The target is a bacterial toxin of the BrnT family. Its site combines strands bearing hydrophobic and basic side chains with flanking helices rich in histidine, arginine and lysine.

Target sequence: MRAISSIKWTEENVQHIARHGIRPEEVEEVCFNEDNVPFIRSGRENLHYVFGRTYSGRFLFVVAKFARHGEARVITARDMNTWEKNYFKKRGK

Starting antibody Fv: VH: EVQLVQSGAEVKKPGSSVKVSCKASGYTFTEYFMNWVRQAPGQGLEWMGEIIPYDDSTFYAQKFQGRVTITADKSTSTAYMELSSLRSEDTAVYYCARGREPFNPYLGFAYWGQGTTVTVSS VL: DIQMTQSPSSLSASVGDRVTITCRISENIDEDLAWYQQKPGKAPKLLIYAADYLEDGVPSRFSGSGSGTDFTLTISSLQPEDFATYYCQHTYSLGPTFGQGTKLEIK

Computed backbone of the complex, before any changes:
């Protein structure tokens, strides 16, 4: 199971997630949460779907591409819909 | 209202290529996977590939790898599917289809174009 | 390679009947399965996603069930407009693929 070690932030991806009301700190909370470990589902073309919670309990769906050495580049982040929350609750145990 | 409007029917000779367009409206084009699915006469549905227009990431069914190219034009909200080296077996109706949720490819195809008939005959 | 087997290939039923169509998958796909209805000359229409979630605007007589490898689409009381071909689709890894279809004819 892969873990995310770091996130590469750019002005573009910071501004993109801001359109969904999400700050980089919240994405980092999801990716590095030790109490509520995120569930990561591998997608096609090196895409990864990160299901997790912020420290305040917000459910986020994060889409990232992994580079070598555990660095992730965030494509987008948004709140989970109902199916995604249920999926995460099943898998995050 | 989400709409997907495809280009018109095509008649092609074996060995040629066809490029089908799918113009999207009513949603944020860059945030949803666009899929291409074909259906030969009297046959079932066959997935060909996908694109997410945000960064043009693509993935193709192995059967079509090397013959299919899927692209997107963000300025016109239009996806394209090009199939090369056509054979008579490529005679089918070709559909574009959008994923159900932003950036999530796992929940099926909620919206479909009207289909484009491509006939390959000598 | 994920193999999908849809059963039956065709069936005839009367208005008011309860109809069951099954989809069996060669490996565990969790709940990553969708059902579609297709009428002649038309594009497919999504009925069920994630095994048992009903798509908006789909009549409640349609329901889905199953997890893992065995999935079922049920029409609780068949209506004349339900004459169509039905497809399952997995949306798991390596790209989505479709079952071969079930043609439902109304007597």
């Amino acid at each position: 199971m892969r873990a995310i070690s770091s996130i590469k932030w750019t002005e573009e991806n910071v501004q993109h997630i801001a359109r969904h009301g999400i700050r980089p700190e919240e994405v980092e909370e999801v990716c590095f949460n030790e109490d509520n470990v995120p569930f990561i589902r591998s997608g096609r073309e090196n895409l990864h779907y990160v299901f997790g919670r912020t420290y305040s309990g917000r459910f986020l769906f994060v889409v990232a591409k992994f580079a070598r050495h555990g660095e992730a580049r965030v494509i987008t982040a948004r709140d989970m819909n109902t199916w995604e929350k249920n999926y995460f609750k099943k898998r995050g145990k | 209202e989400v709409q997907l409007v495809q280009s018109g029917a095509e008649v092609k000779k074996p060995g040629s290529s066809v490029k089908v367009s799918c113009k999207a409206s009513g949603y944020t084009f860059t945030e949803y996977f666009m899929n291409w699915v074909r259906q030969a006469p009297g046959q079932g549905l066959e997935w060909m590939g996908e694109i997410i227009p945000y960064d043009d990431s693509t993935f193709y069914a192995q059967k079509f790898q090397g013959r299919v190219t899927i692209t997107a034009d963000k300025s016109t909200s239009t996806a394209y599917m090009e199939l090369s080296s056509l054979r008579s077996e490529d005679t089918a109706v070709y559909y574009c289809a959008r994923g159900r949720e932003p950036f999530n490819p796992y929940l099926g195809f909620a919206y479909w174009g009207q289909g484009t008939t491509v006939t390959v005959s000598s | 390679d994920i193999q999908m087997t849809q059963s039956p290939s065709s069936l005839s039923a009367s208005v008011g009947d309860r109809v069951t169509i099954t989809c069996r998958i060669s490996e565990n796909i969790d709940e990553d399965l969708a059902w579609y209805q297709q009428k002649p000359g038309k594009a497919p229409k999504l009925l069920i996603y994630a095994a048992d979630y009903l798509e908006d605007g789909v009549p409640s007589r349609f329901s889905g069930s199953g997890s893992g490898t065995d999935f079922t689409l049920t029409i609780s009381s068949l209506q004349p407009e339900d004459f169509a071909t039905y497809y399952c689709q997995h949306t798991y890894s390596l790209g989505p693929t479709f079952g071969q279809g079930t043609k439902l004819e109304i007597k």

Numbering runs sequentially along each chain; antibody residues are marked VH or VL, and unmarked residues are the target's. Every structure and outcome here was computed, not measured in an assay. Each round was compared with the reference, the best design up to that point.

Round 1 tested VH Leu107→Arg, at a CDR-H3 residue that packed against Trp83. Predicted binding was weaker, and no reliable complex emerged. A charged side chain was probably a poor substitute for leucine against the indole ring.

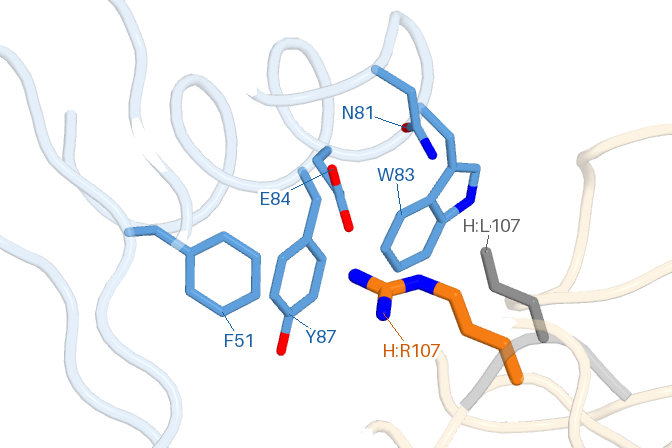
VH Leu107→Arg near Trp83, Glu84 and Tyr87, with the old side chain gray, the new one orange and target residues blue. Here and below, any dashes link polar atoms that lie close in one sampled model; the discussion ignores those that don't recur across predictions.

In round 2, VH Pro105→Phe replaced a CDR-H3 proline resting on Tyr49. The calculation disfavored it and could not place the antibody with confidence. A large, rigid ring may not have fitted there.

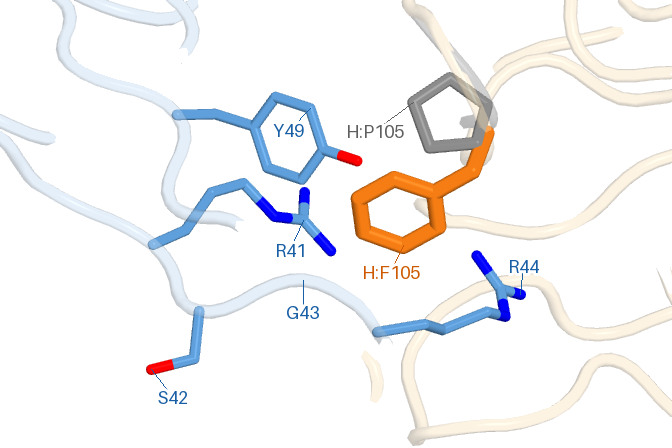
VH Pro105→Phe with Gly43, Arg44 and Tyr49.

Round 3 made VH Tyr106→Ile. The tyrosine lay against Arg41 and Tyr49 and hydrogen-bonded to the Ser42 backbone. Predicted binding was reduced, with no dependable binding mode. Branched isoleucine presumably could not reproduce the flat aromatic face that suits arginine and tyrosine neighbors.

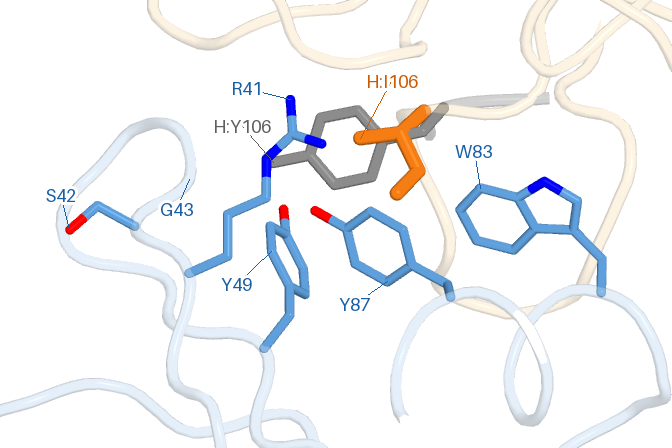
VH Tyr106→Ile with Arg41, Ser42 and Tyr49.

Round 4 moved to CDR-H2 with VH Ser57→Arg, where the serine hydrogen-bonded to Lys65. Predicted binding was essentially unchanged, and the reference stood. The arginine packed against Glu45 and Leu47 and bonded to the Glu45 backbone, but brought positive charge close to Lys65, whose salt bridge with VH Asp55 disappeared. Gains and losses seem to have cancelled.

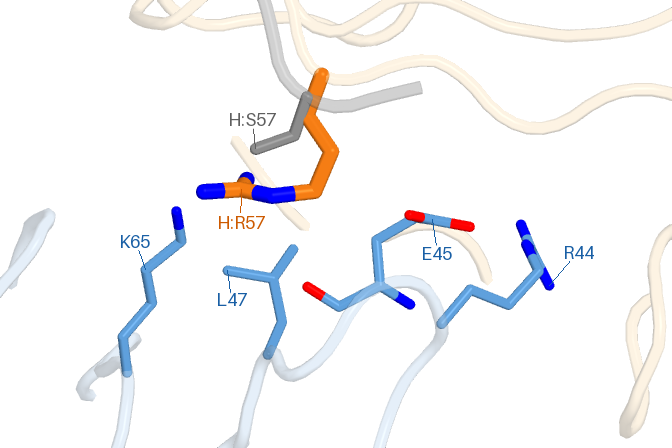
VH Ser57→Arg among Arg44, Glu45, Leu47 and Lys65.

Round 5 tried VH Pro105→Ile at the contact with Tyr49. It was predicted to be tolerated, without displacing the reference. Isoleucine touched Gly43 and Arg44 as well as Tyr49, and VH Phe103 gained a backbone hydrogen bond to Tyr49. An aliphatic side chain apparently fitted, although the extra contacts brought no net benefit.

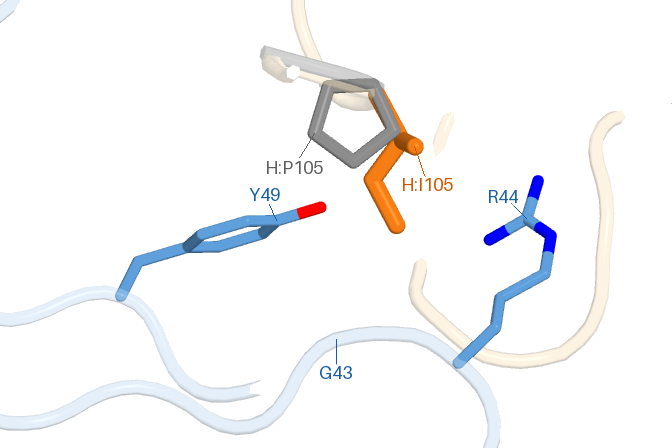
VH Pro105→Ile beside Gly43, Arg44 and Tyr49.

In round 6, VH Phe103→Met changed the CDR-H3 residue lying over Val63 and Thr76. Predicted affinity increased, and this became the reference. Methionine kept both contacts, while VH Ile52 came to pack against Leu47. A flexible hydrophobic chain may have settled onto these strands more easily than a ring.

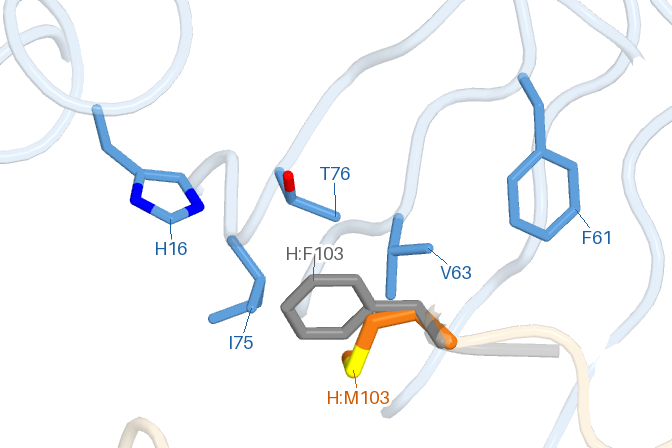
VH Phe103→Met with Phe61, Val63, Ile75 and Thr76.

Round 7 shortened an acid that hydrogen-bonded to Asn81, through VH Glu101→Asp. The calculation favored it, and it was carried forward. Aspartate made the same bond, so the contacts do not explain the gain; a shorter side chain might lose less freedom on binding.

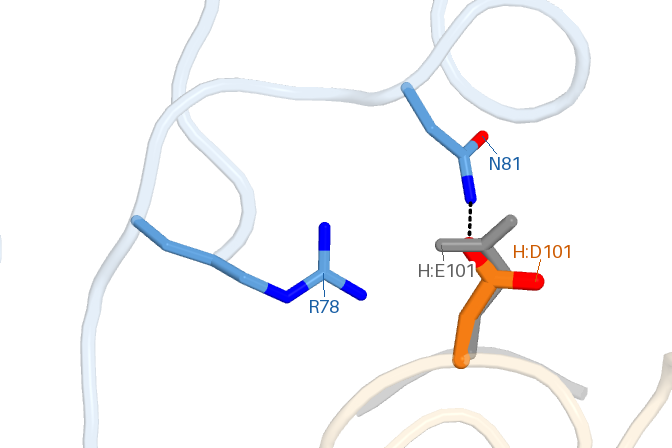
VH Glu101→Asp near Arg78 and Asn81.

Round 8 introduced VH Pro105→Tyr, the proline still lying against Tyr49. Predicted binding was much weaker, and no convincing complex was found. Together with phenylalanine and isoleucine, this suggested room for an aliphatic group but not an aromatic ring.

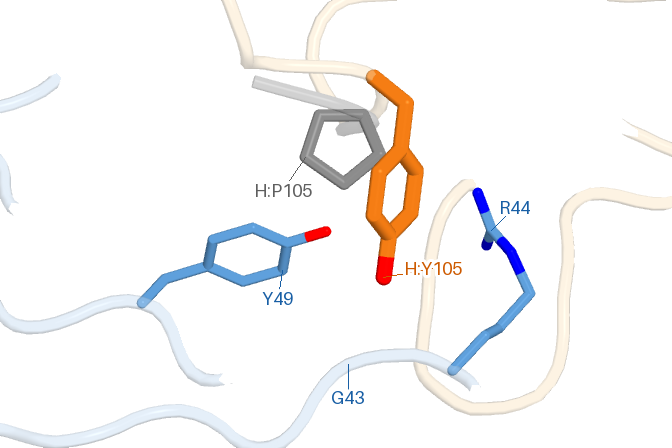
VH Pro105→Tyr with Gly43, Arg44 and Tyr49.

Round 9 removed a hydroxyl with VH Tyr106→Phe. In the current reference, the tyrosine hydrogen-bonded to Arg41 and packed against Arg41, Tyr49 and Trp83. Predicted binding improved, giving a new reference. Phenylalanine kept all three packing partners without the hydrogen bond. Elsewhere, VH Ile52 and VH Ser57 engaged Arg44, while VH Phe33 left Leu47. Given the isoleucine result, the ring appeared to matter and the hydroxyl to be dispensable.

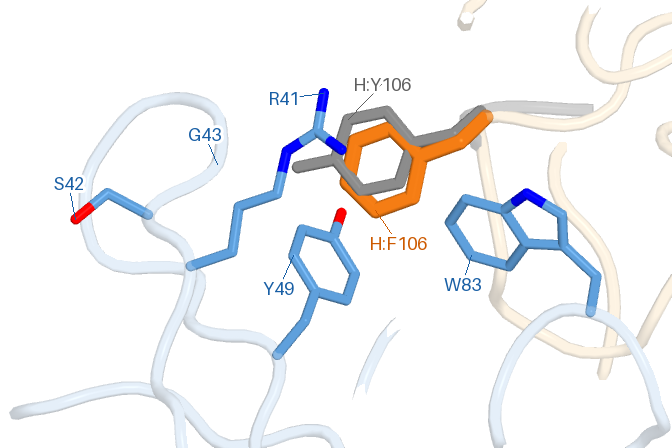
VH Tyr106→Phe among Arg41, Tyr49 and Trp83.

In round 10, VH Pro105→Asp put an acid at the Tyr49 contact. It was predicted to be severely damaging, even though aspartate formed a salt bridge with Arg44 and hydrogen bonds to Arg44 and Tyr49. VH Ser57 lost its bonds to Arg44, VH Asn104 left Phe61, and VH Asp101 approached the like-charged Glu84. The cost of stripping water from a carboxylate and disturbing the loop probably outweighed the new interactions.

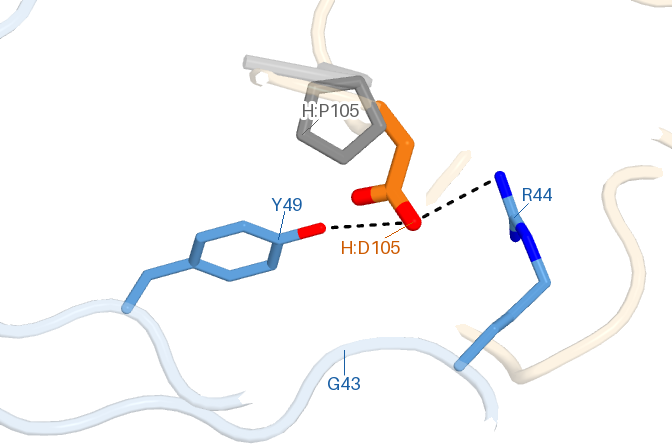
VH Pro105→Asp beside Gly43, Arg44 and Tyr49.

Round 11 combined VH Asn104→Arg + VL Asp30→Gly + VL Tyr53→Arg. The asparagine touched Phe61 and bonded to Glu84, the aspartate paired with Arg91, and the tyrosine packed against Trp83 and bonded to Asn86. Predicted affinity decreased sharply, and the model found no trustworthy pose. No single substitution can be blamed, but removing an acid and adding two arginines plausibly clashed with so basic a surface.

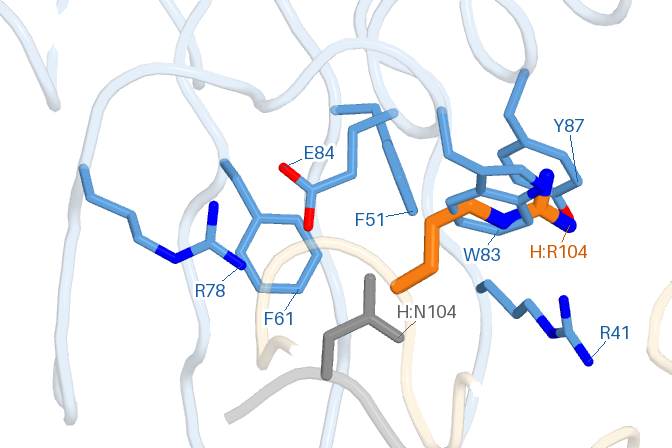
VH Asn104→Arg, laid onto the earlier design's pose, with Phe61, Arg78, Trp83 and Glu84.

Round 12 combined VH Glu31→Asp + VH Pro102→Ile + VL Asp30→Glu. The CDR-H1 glutamate touched His16 and bonded to His20, the proline met Arg78 through packing and a backbone hydrogen bond, and the CDR-L1 aspartate paired with Arg91. The set was predicted to be advantageous and became the reference. VH Asp31 bonded to both histidines and formed a salt bridge with Arg19. VH Ile102 kept the Arg78 contacts and reached His20, VL Glu30 retained Arg91, and VH Tyr54 gained packing against Glu12. Closer engagement of this histidine-bearing helix may explain the gain, though the individual contributions were not separated.

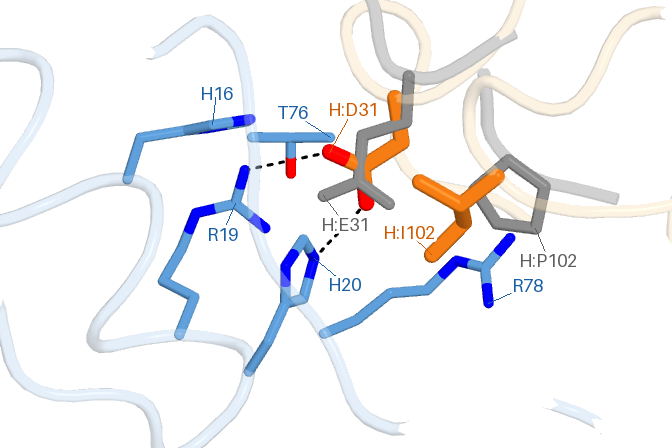
VH Pro102→Ile + VH Glu31→Asp with His16, Arg19, His20 and Arg78.

Round 13 tested VH Asn104→Ser alone, the asparagine again contacting Phe61 and hydrogen-bonding to Glu84. Predicted binding was reduced. Serine still touched Phe61 but lost the bond, probably because it was too short to reach Glu84.

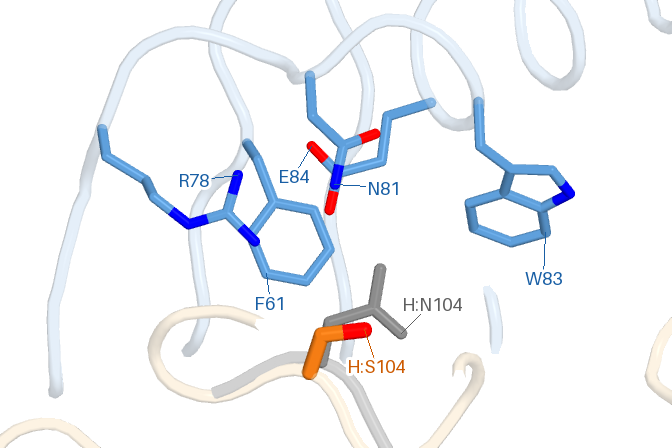
VH Asn104→Ser near Phe61 and Glu84.

Round 14 made VH Phe59→Lys + VL Glu30→Asp + VL Tyr92→Ser. The phenylalanine packed against Arg44, the glutamate paired with Arg91, and the CDR-L3 tyrosine made a backbone hydrogen bond with Arg41. The calculation disfavored the combination. Lysine still lay against Arg44 and aspartate kept the salt bridge, but serine only grazed Arg41. Either positive charge beside Arg44 or the loosened hold on Arg41 could have contributed; the round did not isolate a cause.

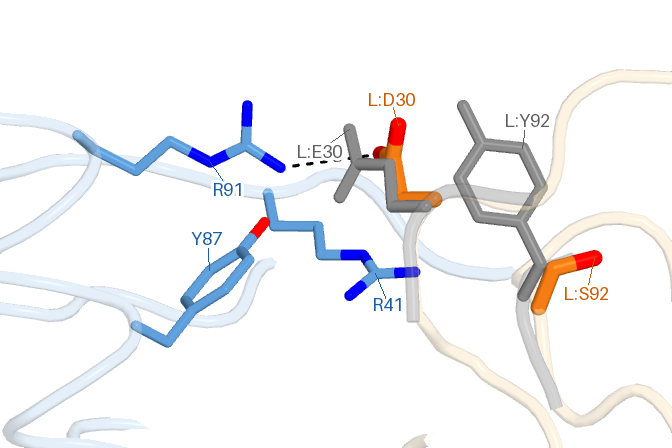
VL Glu30→Asp + VL Tyr92→Ser with Arg41, Tyr87 and Arg91.

Round 15 tried VH Ser57→Ala, at a serine now bonded to Lys65 and, through both side chain and backbone, to Arg44. Predicted binding was weaker. Alanine lost those bonds and scarcely reached Lys65, and VH Ile52 came off Arg44; a new salt bridge between VH Asp55 and Arg73 did not compensate. Since arginine had been tolerated in an earlier background, the position seemed to need a side chain capable of hydrogen bonding.

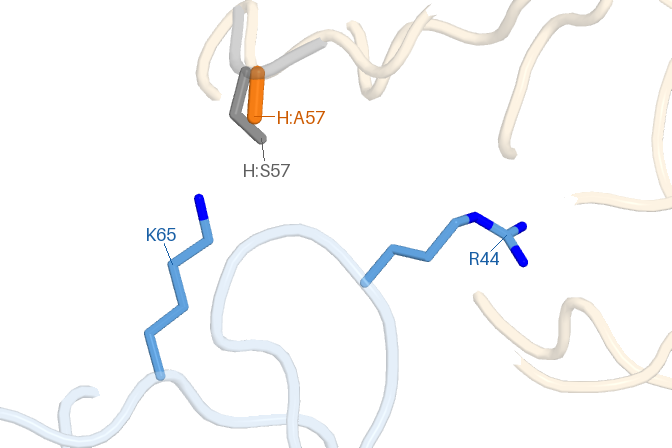
VH Ser57→Ala with Arg44 and Lys65.

The best design was therefore that of round 12, carrying VH Glu31→Asp + VH Glu101→Asp + VH Pro102→Ile + VH Phe103→Met + VH Tyr106→Phe + VL Asp30→Glu. Its interface was modelled with confidence, and its predicted binding was far stronger than the starting antibody's.

Final sequence: VH: EVQLVQSGAEVKKPGSSVKVSCKASGYTFTDYFMNWVRQAPGQGLEWMGEIIPYDDSTFYAQKFQGRVTITADKSTSTAYMELSSLRSEDTAVYYCARGRDIMNPFLGFAYWGQGTTVTVSS VL: DIQMTQSPSSLSASVGDRVTITCRISENIEEDLAWYQQKPGKAPKLLIYAADYLEDGVPSRFSGSGSGTDFTLTISSLQPEDFATYYCQHTYSLGPTFGQGTKLEIK

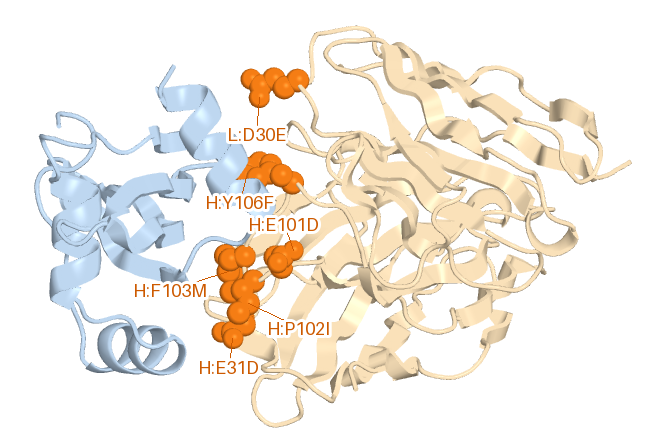
The whole final complex, with the target pale blue, the antibody pale orange and side chains that differ from the start as orange spheres.

For this target, the predictions favor a largely hydrophobic CDR-H3: flexible methionine at VH 103 over Val63 and Thr76, proline or isoleucine at VH 105 against Tyr49, phenylalanine at VH 106 among Arg41, Tyr49 and Trp83, and leucine at VH 107 on Trp83. They also favor well-placed polar groups, with aspartate at VH 101 for Asn81, asparagine at VH 104 for Glu84, and serine at VH 57 for Arg44 and Lys65.

Around this core, the favored design meets the target's positive charges with acids: VH 31 to Arg19, VH 50 to Arg44, VH 55 to Lys65, and VL 30, 31 and 32 to Arg91, Lys90 and Arg41, respectively. These pairs were not tested singly, nor was the isoleucine at VH 102 against His20 and Arg78. The predictions argue against aromatic rings or an acid at VH 105, losing the ring at VH 106, and trimming the hydrogen-bonding side chains at VH 57 and VH 104. No design with added positive charge improved predicted binding.